Researcher: The target is large ribosomal subunit protein bL25 from Buchnera aphidicola: MLTLHAEIRKKTGKSSSRRLRKIYNKFPGIIYGTEKPSLHITIDHNEVINLQLNSTIYKKDLNIKLNNKKYLVKIKSIQRHPYKLKILHIDFLYSKN

The starting binder is a nanobody: QVQLVESGGGLVQPGGSLRLSCAASGISIEYNAMGWYRQAPGKQRELVARSYRFGVTYYADSVKGRFTISRDNDKSTVYLQMNSLKPEDTAVYYCNIEIPSEDSPWSEQSWGQGTQVTVSS

The two are predicted to dock like this:
Amino acid sequence: MLTLHAEIRKKTGKSSSRRLRKIYNKFPGIIYGTEKPSLHITIDHNEVINLQLNSTIYKKDLNIKLNNKKYLVKIKSIQRHPYKLKILHIDFLYSKN
Amino acid sequence: QVQLVESGGGLVQPGGSLRLSCAASGISIEYNAMGWYRQAPGKQRELVARSYRFGVTYYADSVKGRFTISRDNDKSTVYLQMNSLKPEDTAVYYCNIEIPSEDSPWSEQSWGQGTQVTVSS
């Protein structure tokens, strides 16, 4: 099972997202799909560079490791740059235990 | 300032239908999670249904197949179509919107005042 290492994202917004991608080679993500509020995270682009980005990835469970916690999730949506091989944002859904 | 106004509650017989509406002002709702919670007397508030981006929805098991959440982004309004209502659905229904926070990775929540739904024979 694939594990992606993420950081808690404290700043959100359009300009913060551009700096994150341009300066730090990271992109924002979000975890939702339960009664809990949505959780905003940051992911290093290198975590996903070898990820299979086809329809089967949307069917696979994966772990998001965030500090000392793991979140079992599936990829719901990947937003990609229209002209570059870069990810802009990923939406994750909590998986059923 | 975000404000949420619920409407559409009322008294209905078992098996009946109601449509709740929640109008949001002060925000465009296109990218915000919005949903419905309910609270019966003596019970904790519980999540009933929520609408997320990209057509993702959540329903509590007790309402799956009977309730449908939808939204109209142009009117900044979220709807809850409640069919096959049961006495157990009696509660105050609250609208909720999630708003990203600058100080926390968790979204902030804003609430409406609530609308009463009563299902009684």

Where do the two meet?

Modeller: The structures and binding effects here all come from prediction, not from laboratory measurement. Residues are numbered sequentially along each chain, without an antibody numbering scheme. The binder's CDR2, including Y52, R53, F54 and V56, lies against target strand residues Y32, K76, S77, D91 and L93 and the loop beginning at G33. Its CDR3 runs alongside target residues P37 to H40, and framework residue L47 rests on the target's E35.

Researcher: With that design as the baseline, what does Y52L in CDR2 do?

Modeller: It is predicted to impair binding. The binder's Y52 packs against the target's Y32 and G33 and hydrogen-bonds to the backbone of T34. Leucine is hydrophobic but has neither a flat ring nor a hydroxyl. The variant cannot be placed reliably on the target, so its contacts are unknown.

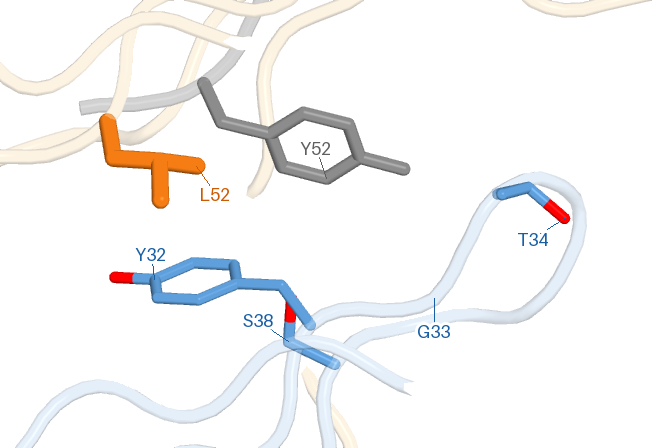
Y52L near Y32, G33, T34 and S38, with the old side chain gray, the new one orange and target residues blue. The close-ups each come from a single predicted structure, whose polar contacts are dashed; the text follows the consensus of the predictions, so the two can differ.

Researcher: What about a polar residue there, Y52N?

Modeller: Predicted binding is reduced, and the binding mode is uncertain. An amide can form hydrogen bonds, but asparagine is much shorter than tyrosine and probably offers too little surface to the target's Y32 and G33.

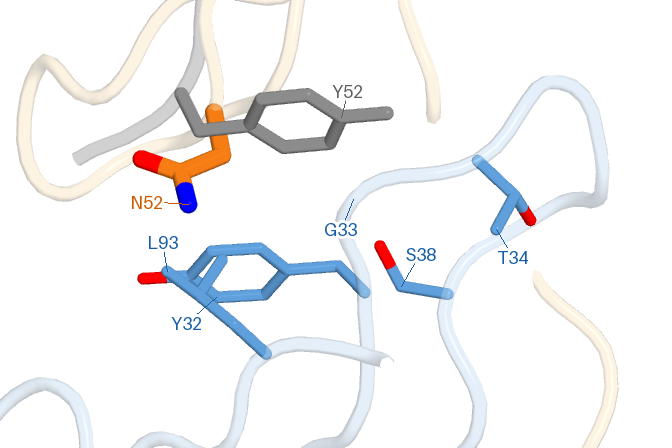
Y52N laid onto the baseline pose, with target residues Y32, G33, T34, S38 and L93.

Researcher: And Y52S, which keeps a hydroxyl?

Modeller: That variant is a poorer predicted binder, with no dependable pose. Serine holds its hydroxyl close to the backbone, so it is unlikely to reach the target's T34 as tyrosine does or to fill the ring's space.

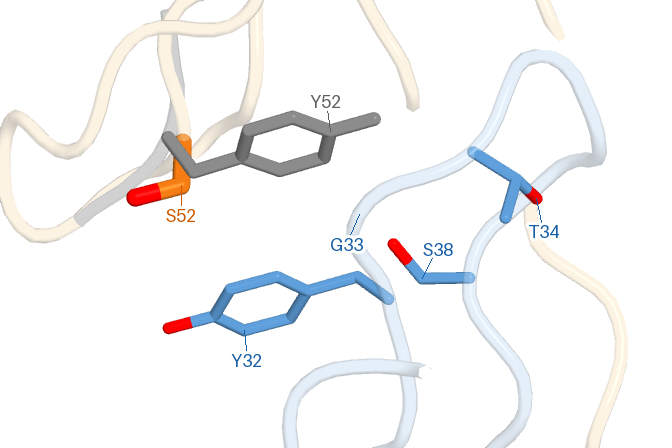
Y52S laid onto the baseline pose, with target residues Y32, G33, T34 and S38.

Researcher: In CDR3, what happens with E98N?

Modeller: It is predicted to bind more weakly. The binder's E98 lies against the target's P37 and S38 and hydrogen-bonds to both the backbone and side chain of S38. Asparagine is shorter and uncharged, and may be unable to reproduce that arrangement. This is an inference, since the variant's position on the target is unresolved.

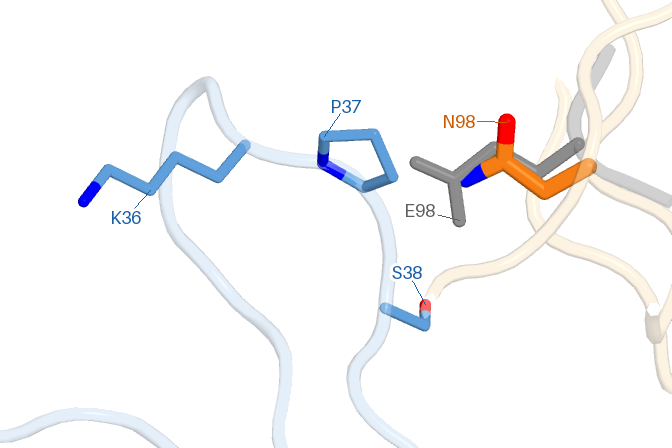
E98N beside target residues K36, P37 and S38.

Researcher: How does S107A, further along CDR3, fare?

Modeller: Predicted binding is improved, and this variant becomes the baseline. The binder's S107 makes a backbone-to-backbone hydrogen bond with the target's S38, plus a hydrogen bond to H40. Alanine keeps the first and gives up the second. The contacts alone do not explain the gain, but a hydroxyl must shed water to enter an interface, and its bond to H40 may not repay that cost.

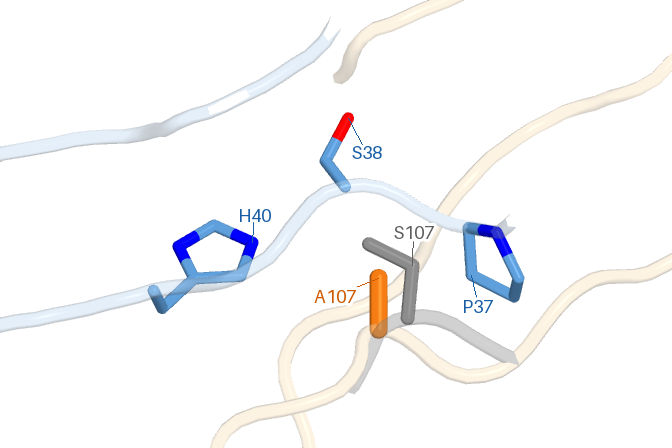
S107A beside target residues P37, S38 and H40.

Researcher: What does the neighbouring mutation W106A do on that baseline?

Modeller: It is predicted to impair binding, so tryptophan stays. The binder's W106 covers the target's P37 and L39, whereas alanine only grazes P37, S38 and L39. Elsewhere, binder R50 gains a hydrogen bond to the backbone of target T34, and binder P105 meets target L66. These apparently cannot make up for removing a broad ring from a nonpolar patch.

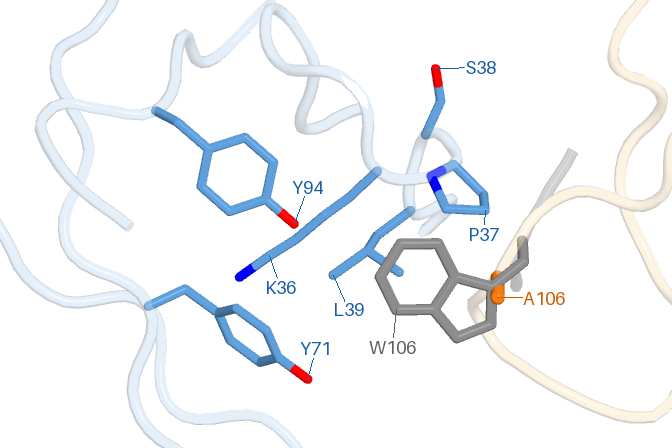
W106A among target residues K36, P37, S38, L39, Y71 and Y94.

Researcher: Back in CDR2, what about Y52A?

Modeller: Predicted binding is greatly reduced, and no trustworthy pose emerges. In the present baseline, the binder's Y52 packs against the target's Y32 but no longer bonds to T34. So large a drop suggests that the ring's packing matters in its own right, and a methyl group cannot supply it.

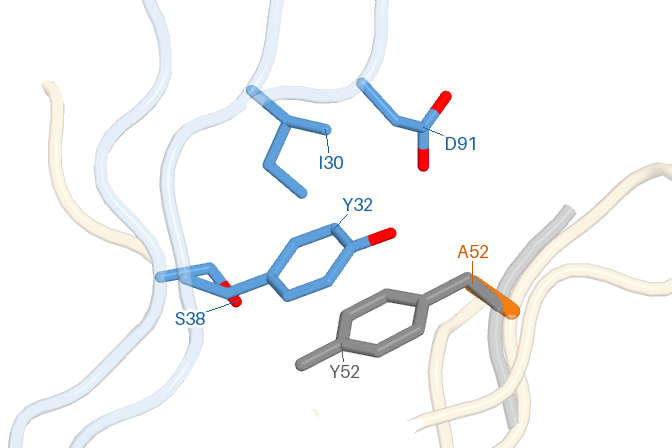
Y52A laid onto the baseline pose, with target residues I30, Y32, S38 and D91.

Researcher: And the larger hydrophobic residue in Y52V?

Modeller: It too is a much poorer predicted binder, with an uncertain placement. Valine branches close to the backbone and probably cannot reach across the target's Y32. Together with leucine, it suggests that hydrophobicity alone is insufficient here.

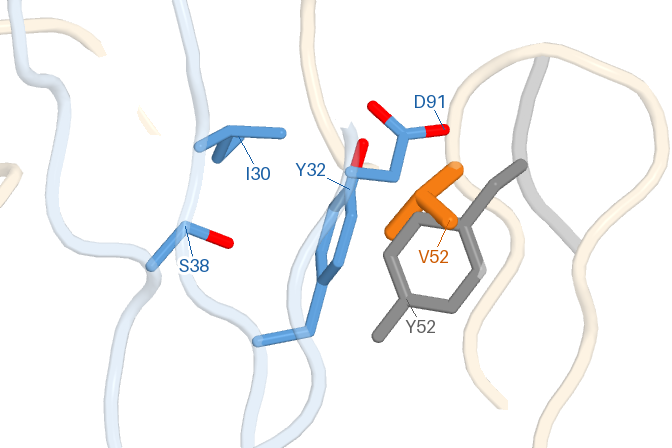
Y52V near target residues I30, Y32, S38 and D91.

Researcher: What comes of A107G in CDR3?

Modeller: The variant is predicted to bind more weakly, so alanine is retained. The binder's A107 pairs with the backbone of the target's S38. Glycine could make the same bond in principle, but the prediction settles on no clear arrangement. Without the methyl group, the chain may be too flexible just where the backbones need to align.

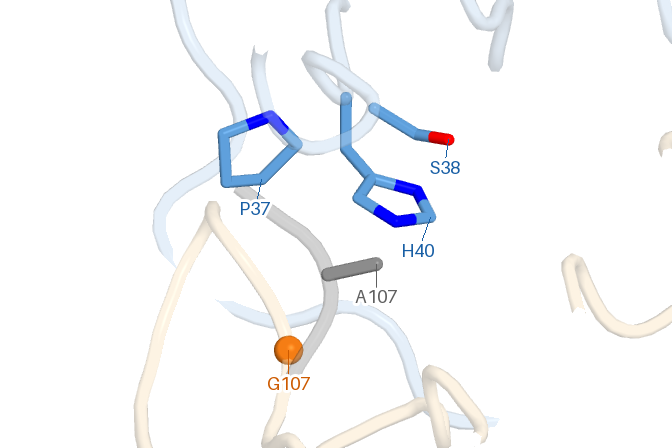
A107G beside target residues P37, S38 and H40.

Researcher: What about P105N in the same loop?

Modeller: Predicted binding is essentially unchanged, and the baseline stands. The binder's P105 packs against the target's I8 and L39 and makes a backbone hydrogen bond with H40. Asparagine keeps these, reaches L66 and adds a side-chain hydrogen bond to the H40 backbone, while binder W106 picks up target K36. The extra contacts bring no clear benefit, perhaps because placing an amide among nonpolar residues has its own cost.

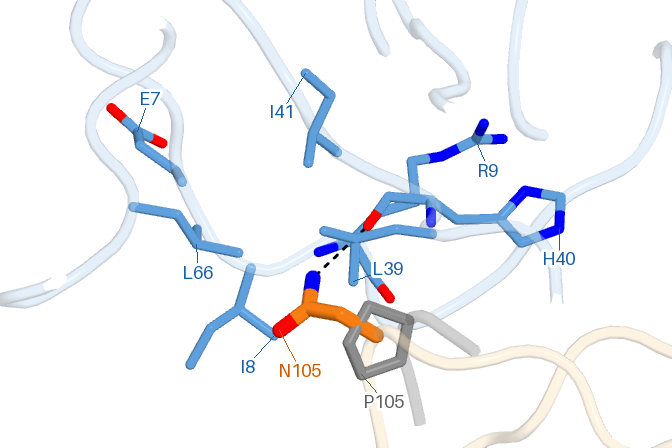
P105N with target residues E7, I8, R9, L39, H40, I41 and L66.

Researcher: How does Y52F in CDR2 compare?

Modeller: It is a far better predicted binder and becomes the baseline, carrying A107 with it. Where tyrosine packs against the target's Y32, phenylalanine covers both Y32 and G33. Nearby, binder R50 gains a hydrogen bond to the backbone of target T34, and binder Y58 gains one to target E35, although binder F54 loses touch with target Q79. A plausible reading is that the site suits an aromatic ring, and that dropping the hydroxyl lets CDR2 settle more favourably against the target loop.

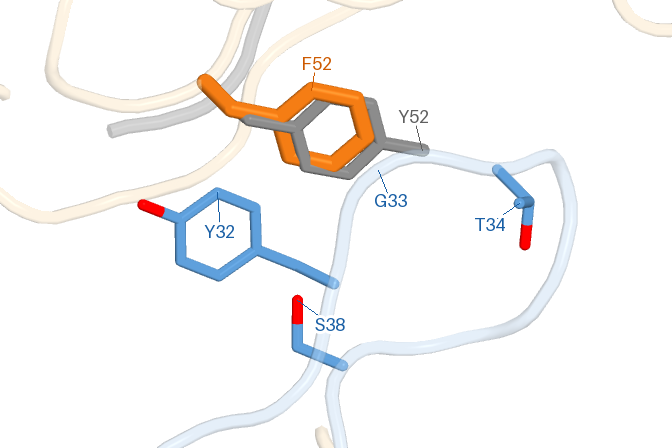
Y52F with the old binder laid onto the new pose, beside target residues Y32, G33, T34 and S38.

Researcher: What does Y58R, also in CDR2, do?

Modeller: Predicted binding is sharply reduced, so tyrosine stays. The binder's Y58 lies against the target's T34 and E35 and hydrogen-bonds to E35. Arginine still touches T34, forms a salt bridge with E35 and bonds to the backbone of G33. Binder R50 also gains a bond to the E35 backbone, while binder E98 stops packing against target S38. These contacts do not readily explain so large a loss. An exposed salt bridge from a flexible side chain may be worth less than a rigid ring lying along the loop.

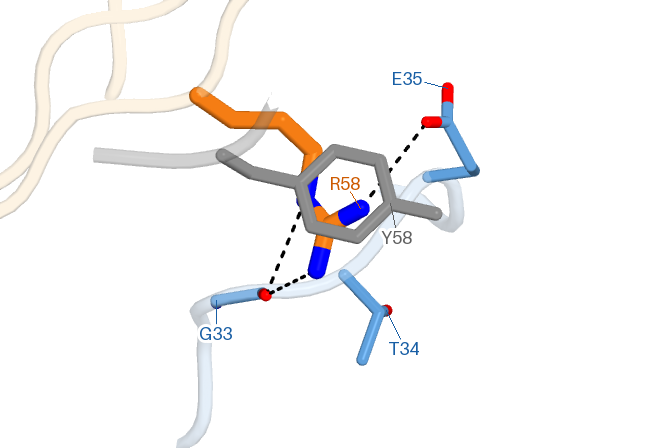
Y58R beside target residues G33, T34 and E35.

Researcher: And V56A in that loop?

Modeller: It leaves predicted binding about the same and is not adopted. The binder's V56 packs against the target's K76 and L93, while alanine only brushes those residues and Y32. Its neighbours may compensate: binder R53 comes against target Y32, binder F54 makes a backbone hydrogen bond to target K76, and binder Y58 meets target G33.

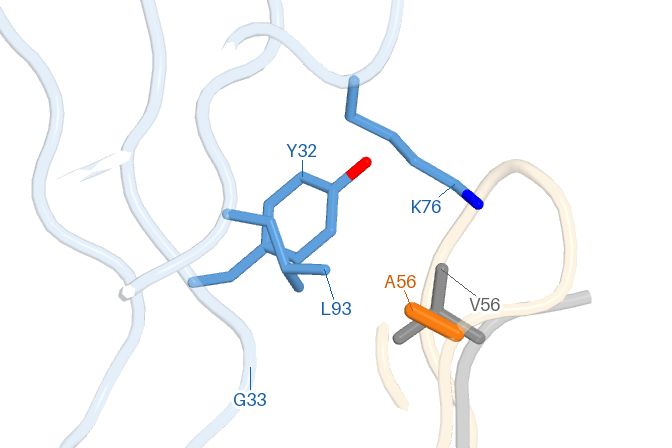
V56A with target residues Y32, G33, K76 and L93.

Researcher: In CDR3, what is the effect of P105G?

Modeller: It is predicted to improve binding, and G105 joins F52 and A107 in the baseline. Glycine gives up proline's packing against the target's I8 and L39 but preserves the backbone hydrogen bond with H40. Lost packing does not explain a gain. Glycine may permit a backbone shape that is less comfortable for proline or asparagine, letting CDR3 align better with the target strand.

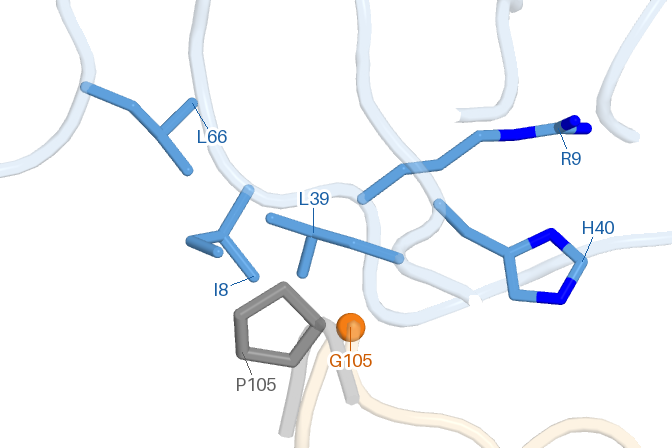
P105G with target residues I8, R9, L39, H40 and L66.

Researcher: What does V56A do on this baseline?

Modeller: Here it is predicted to bind much more weakly, so valine stays. The binder's V56 still packs against the target's K76 and L93, but the alanine variant has no reliable pose. The only sequence difference from the earlier comparison is glycine at binder position 105. Perhaps a more flexible CDR3 leaves the complex more dependent on CDR2 packing, though the contacts do not establish that. A mutation tolerated in one background can be costly in another.

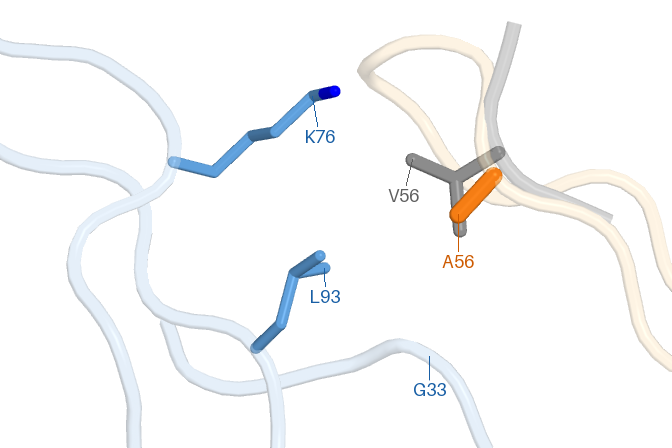
V56A laid onto the baseline pose, with target residues G33, K76 and L93.

Researcher: What about D103Y in CDR3?

Modeller: Predicted binding hardly changes, and the baseline keeps aspartate. Either side chain makes only glancing contact with the target's K10. The position seems too peripheral for the lost charge or the added ring to matter.

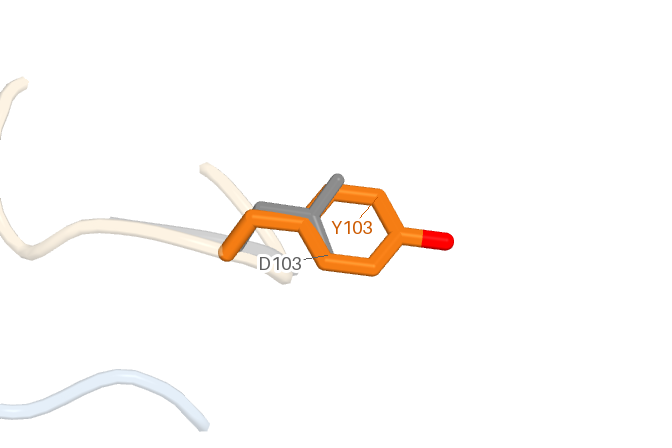
D103Y, with no target residue close enough to be drawn.

Researcher: And F52D in CDR2?

Modeller: It is predicted to impair binding severely, and phenylalanine is kept. The binder's F52 covers the target's Y32 and G33, whereas the aspartate variant cannot be positioned with confidence. The mutation removes the ring and introduces a charge that is probably costly to bury there.

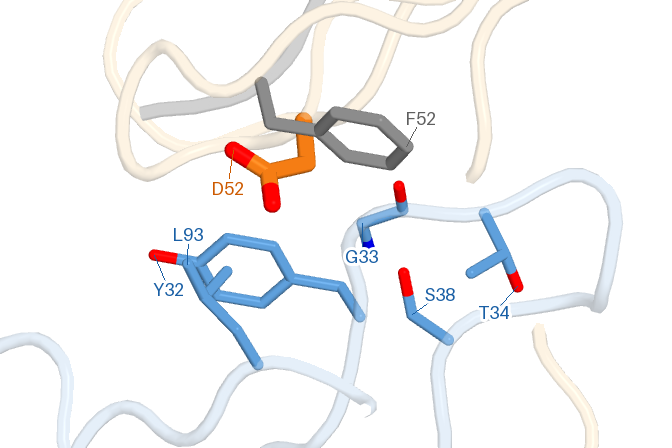
F52D laid onto the baseline pose, with target residues Y32, G33, T34, S38 and L93.

Researcher: Which design comes out best overall?

Modeller: The one combining Y52F, P105G and S107A: QVQLVESGGGLVQPGGSLRLSCAASGISIEYNAMGWYRQAPGKQRELVARSFRFGVTYYADSVKGRFTISRDNDKSTVYLQMNSLKPEDTAVYYCNIEIPSEDSGWAEQSWGQGTQVTVSS

It is a far better predicted binder than the starting nanobody, although confidence in its modelled interface is only moderate.

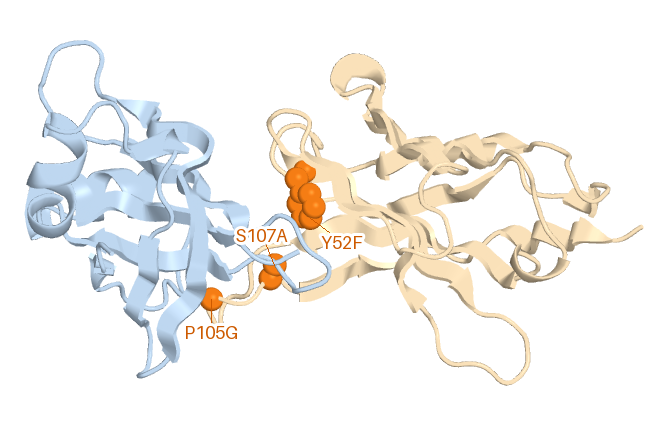
The final complex, with the target pale blue, the binder pale orange and side chains that differ from the start as orange spheres.

Researcher: So what does this target want from a binder?

Modeller: In CDR2, the predictions favour an aromatic ring at position 52, with phenylalanine ahead of tyrosine, over the target's Y32 and G33. They also favour Y58 along the target's T34 and E35, and V56 against its K76 and L93. The binder's R50 bonds to the target loop's backbone, R53 forms a salt bridge with target D91, and F54 packs beside it, but no mutation tests those positions.

In CDR3, they favour backbone pairing with the target's H40 and S38, through glycine at 105 and alanine at 107. The bulky W106 between them covers the target's P37, L39 and Y71, and E98 hydrogen-bonds to its S38. Binder position 103 appears to matter little.

The predictions argue against small, aliphatic or charged residues at 52, arginine at 58, asparagine at 98, alanine at 106 and glycine at 107, and against trimming V56 once G105 is present. Well-placed rings and aligned backbones appear to count for more here than added polar contacts.